Researcher: The target is a toxin from Cellulomonadaceae, possibly just one domain of it, and the binder is a nanobody.

Target sequence: MNIRWTGGADKHGVSREDAVNAMLRHQFRISPFGSSRVPGRAAPDLFIGPGLDGRLLEVMAEVADGRLVVFHVMDARPKILEAARRAQ

Starting nanobody: QVQLVESGGALVQPGGSLRLSCAASGFTLKYYFLRWYRQAPGKEREWVAGMLLNGDFISYEDSVKGRFTISRDDARNTVYLQMNSLKPEDTAVYYCNVSNHRSYWGQGTQVTVSS

Predicted structure:
Amino acid sequence: MNIRWTGGADKHGVSREDAVNAMLRHQFRISPFGSSRVPGRAAPDLFIGPGLDGRLLEVMAEVADGRLVVFHVMDARPKILEAARRAQ
Amino acid sequence: QVQLVESGGALVQPGGSLRLSCAASGFTLKYYFLRWYRQAPGKEREWVAGMLLNGDFISYEDSVKGRFTISRDDARNTVYLQMNSLKPEDTAVYYCNVSNHRSYWGQGTQVTVSS
């Protein structure tokens, strides 16, 4: 299974290596988070976890059909972190 | 029903090796996040190793890099943690974790590294 990265994933200057670490070490995973971005595809998941230096990141990806498509990576925003905590 | 069962924990001398197993039932491991955690007495549970998907991405906590290896056997629906050059500070209960739409935990297996 390969990770695919859309142009939006690089927008906030977080490395792909940091994003992978955040997903592997996630403290929260919300599945699904929101609705499908493309008809016929799975709704995305939200991951909240540490980057390589320990700072908390939010990562959004579609996880379906043996694929991981990362389309959003940035430092975790307070409102997103709070939403994840409420969802457990 | 989903179950994870860890095994392989034992008492071992420093410098020794152990192989932990995590057998899964009720689903296939093929499309999940596969992780090992440990918890020493009086401490918080800490991440040890993780494998994303079919082994395309693997990461380890700094203190275990080069000594521990995570792997999987899809035919046996099992995740392994090979632990070499064991140290007293590796003493803990080790838990496997499988993450998909839900997070699943095993009951844990005790590893004790002592002279």

Numbering runs sequentially along each chain, without an antibody scheme. Where is the site?

Modeller: It spans the target's N-terminal Met1 to Ile3, a helical stretch from Val20 to Arg25, loop residues His26 and Ser31, and strand residues Arg29, Phe47 and Leu68. All structures and binding effects here are computed predictions, with nothing measured. Each variant is compared with the template, the best design so far.

Researcher: What do L52F and D56S do in the nanobody's CDR2?

Modeller: They are predicted to be harmless, with no real gain. Leu52 lies against the target's Ile3, Leu24 and Leu68, whereas Phe52 keeps only Leu68. Ser56 loses the aspartate's hydrogen bond to the target's Met1 backbone. The contacts don't explain why this costs nothing, and the template stays.

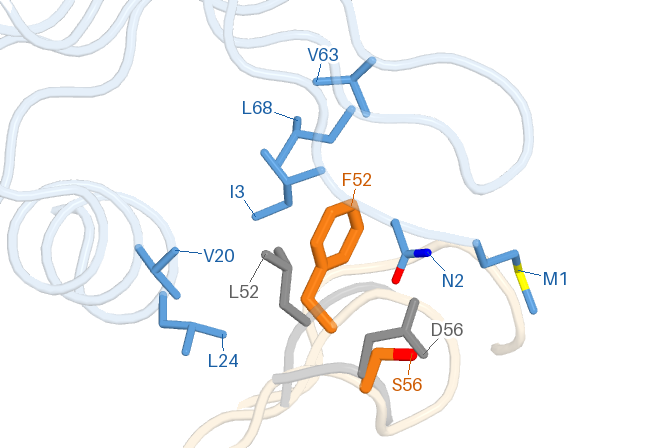
L52F and D56S near target Met1, Ile3, Leu24 and Leu68, with old side chains gray, new ones orange and target residues blue. The close-ups each come from a single predicted structure, whose polar contacts are dashed; a bond that most other predictions lack is treated as absent in the text.

Researcher: And L53K with N54S, in the same loop?

Modeller: The predicted effect is negative. Lys53 trades a faint contact with target Leu68 for one with Gly66, and Ser54 gains a hydrogen bond to target Asn2. Elsewhere, binder Ser99 loses its bond to target His26, which may outweigh that gain.

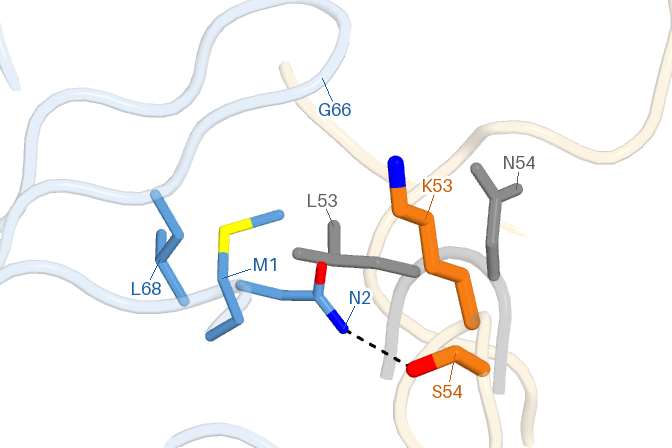
L53K and N54S beside target Met1, Asn2, Gly66 and Leu68.

Researcher: What about Y31E and R35K in CDR1?

Modeller: That variant is predicted to be very harmful, and it yields no reliable pose. In the template, Tyr31 rests on target Gly66, while Arg35 hydrogen-bonds to target His26 and the backbone of Leu24 and His26. Lysine keeps the charge but lacks arginine's broad bonding group, a possible cause.

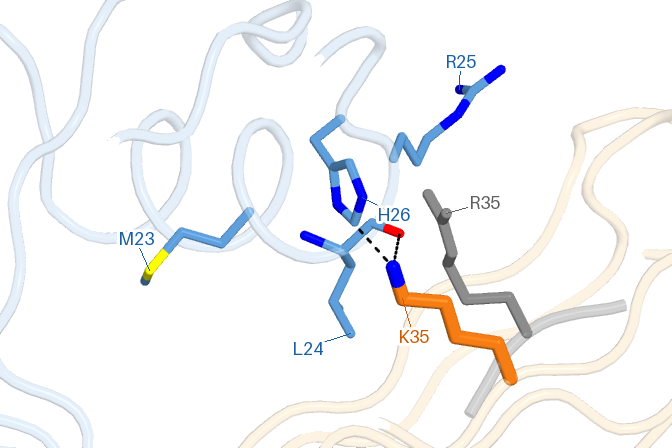
R35K beside target Met23, Leu24, Arg25 and His26.

Researcher: How do Y31S in CDR1 and F57A in CDR2 fare?

Modeller: They are predicted to be helpful, and this becomes the template. Ser31 only grazes target Gly66, and Ala57 gives up phenylalanine's packing on target Ile3 and Val20. Meanwhile binder Asp56 settles against target Asn2 and Ile3, and binder Leu53 reaches target Arg67. Removing bulk may let CDR2 seat better, though neither swap can take sole credit.

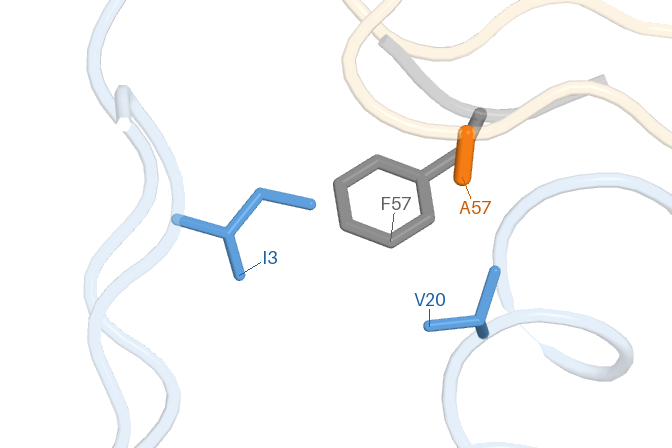
F57A beside target Ile3 and Val20.

Researcher: What follows from F33I in CDR1 with N54S?

Modeller: The predicted effect is neutral, so the template stands. Phe33 touches the target's Met23, Arg29 and Phe47, while Ile33 retains just Phe47, suggesting the ring is dispensable. Position 54 has no lasting contact either way.

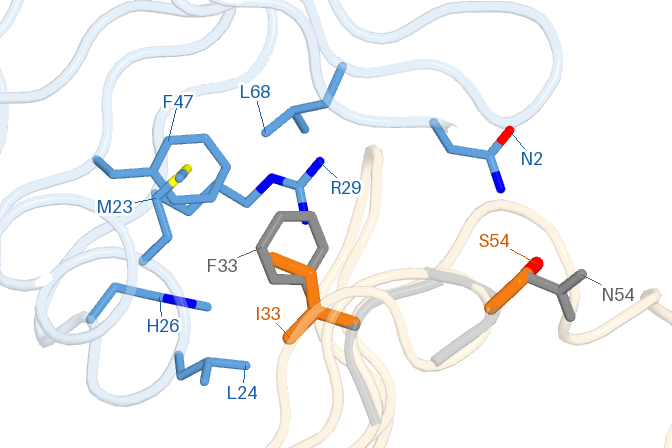
F33I and N54S with target Asn2, Met23, Arg29 and Phe47.

Researcher: In CDR3, what about S99Y and H101E?

Modeller: The predicted effect is strongly negative. Tyr99 still hydrogen-bonds to target Arg29 but loses serine's backbone bond to it, and Glu101 drops histidine's bond to target Ser31. Binder Arg35 also stops packing on target His26, so the larger ring may be displacing its neighbours.

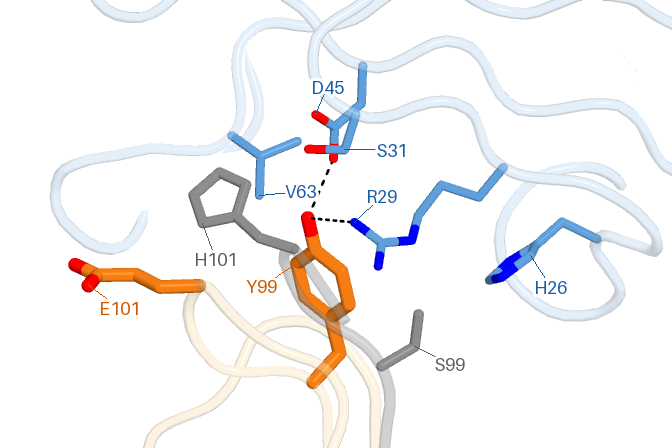
S99Y and H101E near target His26, Arg29 and Ser31.

Researcher: And R35P with L53F?

Modeller: These are predicted to be very harmful, leaving no dependable pose. Proline cannot supply arginine's hydrogen bonds and may distort the binder's strand. Phenylalanine also adds bulk where Leu53 meets the target's Gly66, Arg67 and Leu68.

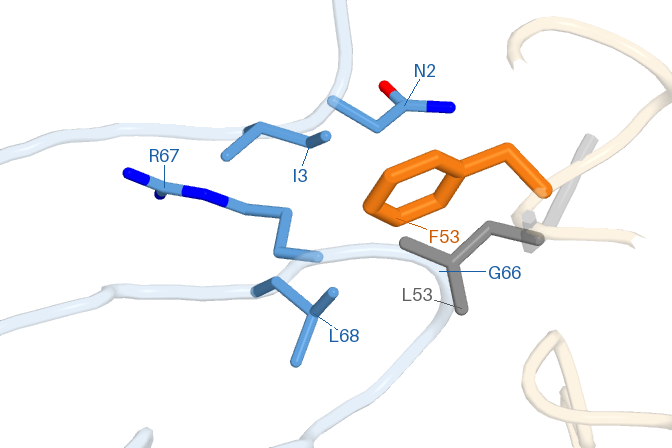
L53F beside target Gly66, Arg67 and Leu68.

Researcher: Suppose F33Y accompanies R35K?

Modeller: A large negative effect is predicted, with no trustworthy pose. Tyrosine adds a hydroxyl where Phe33 meets target Met23 and Phe47. Both variants containing Lys35 fare badly, which suggests that charge alone cannot replace arginine there.

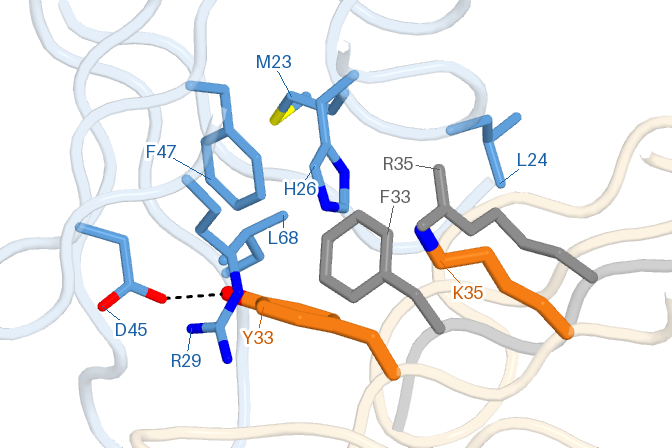
F33Y and R35K near target Met23, Leu24, His26 and Phe47.

Researcher: What do L52F and D56S do on the current template?

Modeller: Here they are predicted to be harmful. Phe52 leaves the target's Ile3 and Leu24 for Val63 and Leu68, and Ser56 keeps target Asn2 but loses Ile3. Ile3 may matter more now that binder Phe57 no longer covers it, so the same swaps can depend on their background.

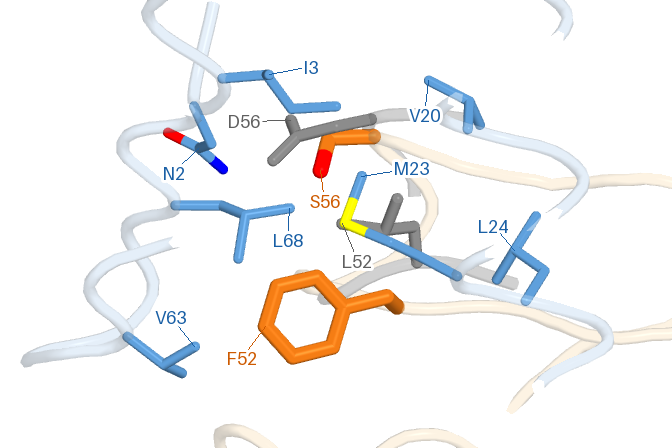
L52F and D56S near target Asn2, Ile3, Leu24, Val63 and Leu68.

Researcher: How about N54A with S99L?

Modeller: The predicted effect is negative. Ala54 merely brushes target Asn2. Leu99 lies against target Arg29 without serine's hydrogen bonds, and binder Arg35 loses its packing on target His26. As with tyrosine, crowding is a plausible reason.

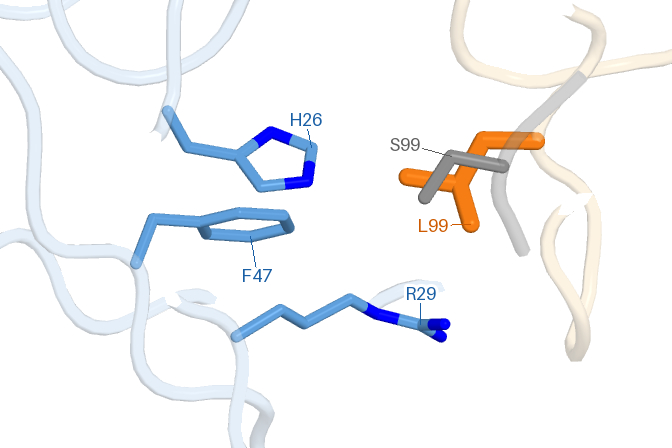
S99L beside target His26, Arg29 and Phe47.

Researcher: And F33M with D56Y?

Modeller: That pair is predicted to be harmful. Met33 keeps the target's Met23 and Phe47 and exchanges Arg29 for Leu24. Tyr56 holds target Ile3 but loses Asn2, perhaps because a large ring suits the chain's start less well than compact aspartate.

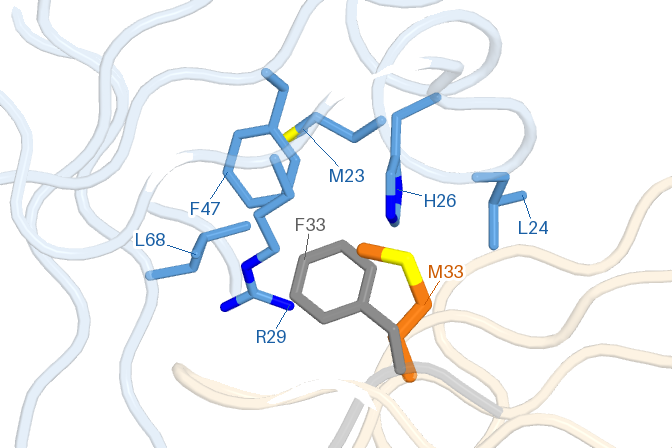
F33M near target Met23, Leu24, Arg29 and Phe47.

Researcher: What happens with R35I and A57V?

Modeller: The prediction is strongly negative, and no convincing pose emerges. Isoleucine's side chain cannot make arginine's hydrogen bonds around target His26. Valine enlarges a residue that only skims target Val20 and Leu24, but its share of the harm is unclear.

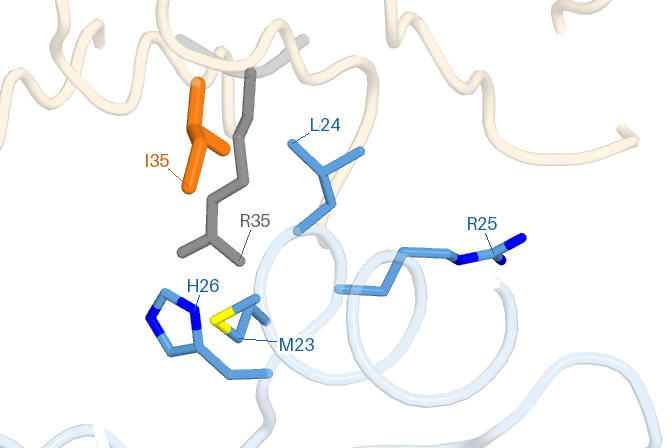
R35I beside target Met23, Leu24, Arg25 and His26.

Researcher: And R35V with L52I?

Modeller: They are predicted to be harmful. Val35 hardly reaches target Leu24 and loses all of arginine's bonds. Ile52 keeps target Ile3 and Leu24 and adds Met23, while binder Ser31 gains hydrogen bonds to the target's Asp65 and Gly66 backbone. These gains may soften the loss without repaying it.

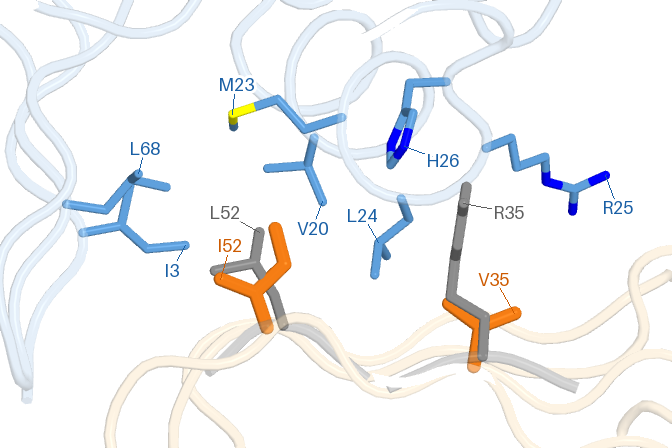
L52I and R35V near target Ile3, Met23, Leu24 and His26.

Researcher: What about R35T with D56T?

Modeller: The predicted effect is heavily negative. Thr56 preserves the packing on target Asn2 and Ile3, but Thr35 makes no stable contact. That points toward position 35, where a short polar side chain apparently cannot span the gap to target His26.

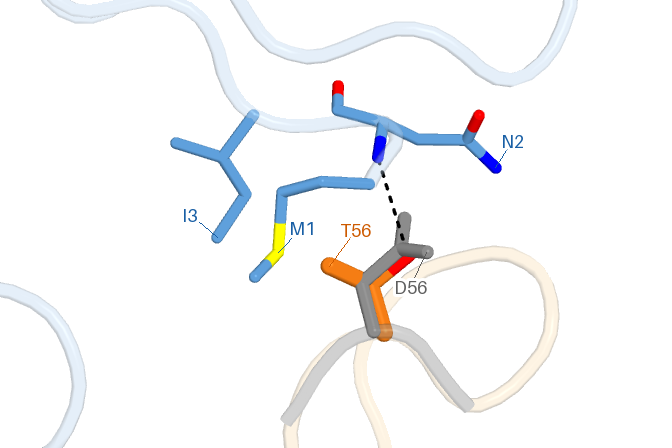
D56T beside target Met1, Asn2 and Ile3.

Researcher: How does CDR3 take S99W and N100K?

Modeller: The variant is predicted to be very harmful. Trp99 presses against the target's Arg29 and Asp45, but the hydrogen bonds from both binder positions to Arg29 vanish, and Lys100 finds no steady partner. Tryptophan's bulk, or a positive charge near that arginine, could be responsible.

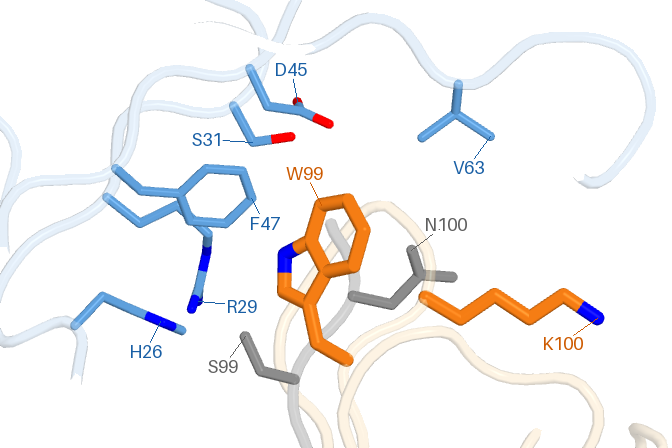
S99W and N100K near target Arg29, Ser31 and Asp45.

Researcher: In CDR2, what about G50I and D56E?

Modeller: A large negative effect is predicted, with no credible pose. Gly50 just touches target Leu24, so there may be no room for isoleucine. Glutamate also lengthens the side chain lying on target Asn2 and Ile3.

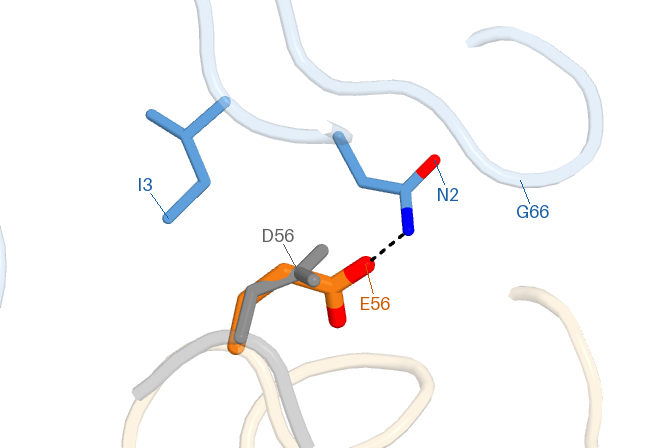
D56E near target Asn2, Ile3 and Gly66.

Researcher: And G50L with A57V?

Modeller: These are predicted to be very harmful too, again without a reliable pose. Both enlarge small residues facing target Leu24. A hydrophobic surface can seem to invite larger side chains, but this one may already be closely fitted.

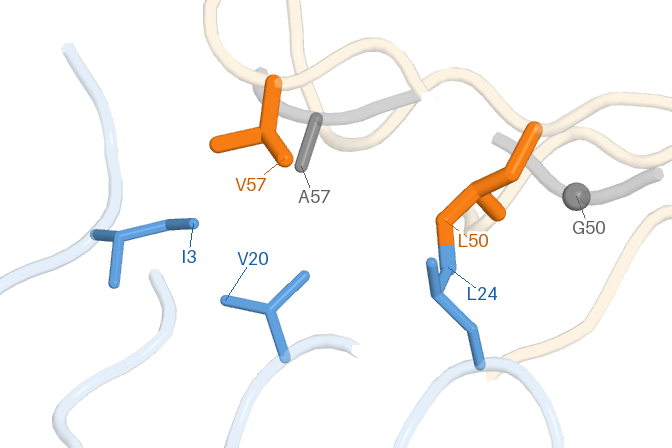
A57V and G50L beside target Ile3, Val20 and Leu24.

Researcher: What do F33V and S99N do?

Modeller: The predicted effect is positive, making this the template. Val33 keeps only target Phe47, and Asn99 rests on target Arg29 without serine's hydrogen bonds. Binder Leu53 shifts from target Gly66 and Arg67 toward Asn2. The contacts don't explain the gain, though a smaller residue at 33 might make room for asparagine.

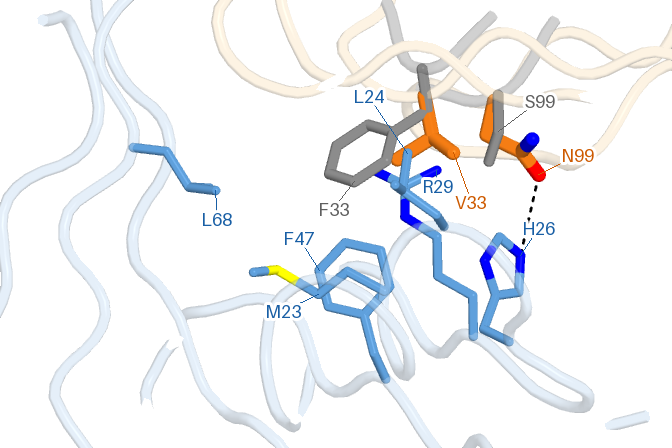
F33V and S99N near target Met23, His26, Arg29 and Phe47.

Researcher: And G55S with I58T in CDR2?

Modeller: They are predicted to be harmful. Ser55 gains contact with target Asn2 and Ile3, which glycine lacks, while Thr58, like isoleucine, only skims the target's helix. Binder Leu53 loses target Asn2 and Leu68, so the loop may be rearranging at a net cost.

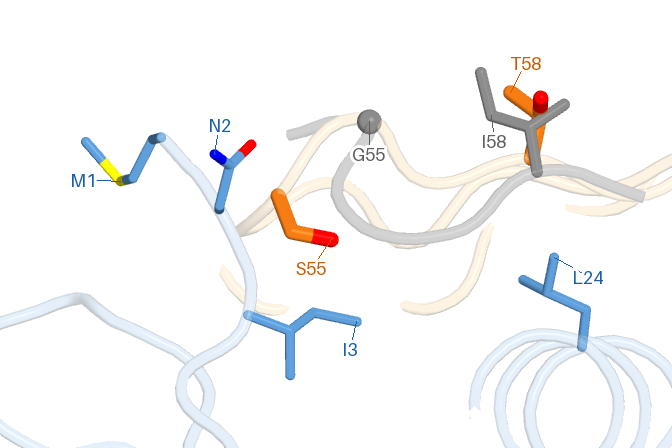
G55S and I58T near target Met1, Asn2, Ile3 and Leu24, with the old binder laid onto the new pose.

Researcher: Which design is best overall?

Modeller: The one carrying Y31S, F33V, F57A and S99N. It is predicted to be far better than the start, with a confidently modelled interface.

Final nanobody: QVQLVESGGALVQPGGSLRLSCAASGFTLKSYVLRWYRQAPGKEREWVAGMLLNGDAISYEDSVKGRFTISRDDARNTVYLQMNSLKPEDTAVYYCNVNNHRSYWGQGTQVTVSS

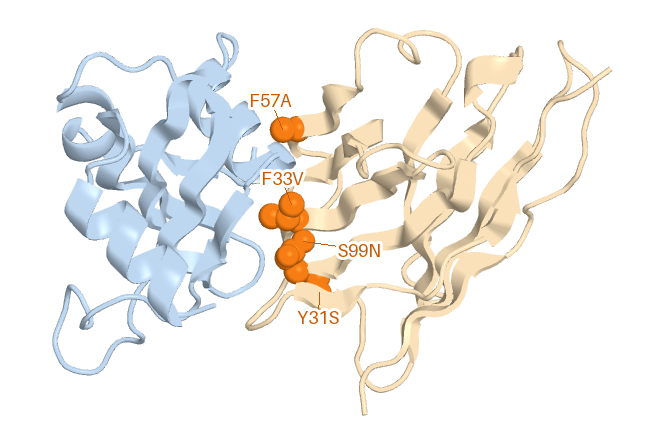
The final complex, with the target pale blue, the binder pale orange and side chains that differ from the start as orange spheres.

Researcher: So what does this target want from a binder?

Modeller: The predictions favor arginine at binder position 35, hydrogen-bonding to target His26 and the nearby backbone. Every variant replacing it does worse, although each carries a second swap. Beside it, framework Trp47 bonds to the target's Leu24 backbone and lies against Arg25.

In CDR2, they favor Leu52 on target Ile3, Leu53 on Asn2 and Leu68, and compact, polar Asp56 against Asn2 and Ile3. Target Phe47 appears satisfied by a small hydrophobic residue such as Val33. Target Arg29 suits modest polar residues, with binder Asn99 packing against it and Asn100 making a backbone hydrogen bond.

Small residues are favored at binder positions 31, 50, 55 and 57. The changes to avoid are losing Arg35, enlarging the residues facing target Leu24, and putting bulky hydrophobic or aromatic side chains at 99.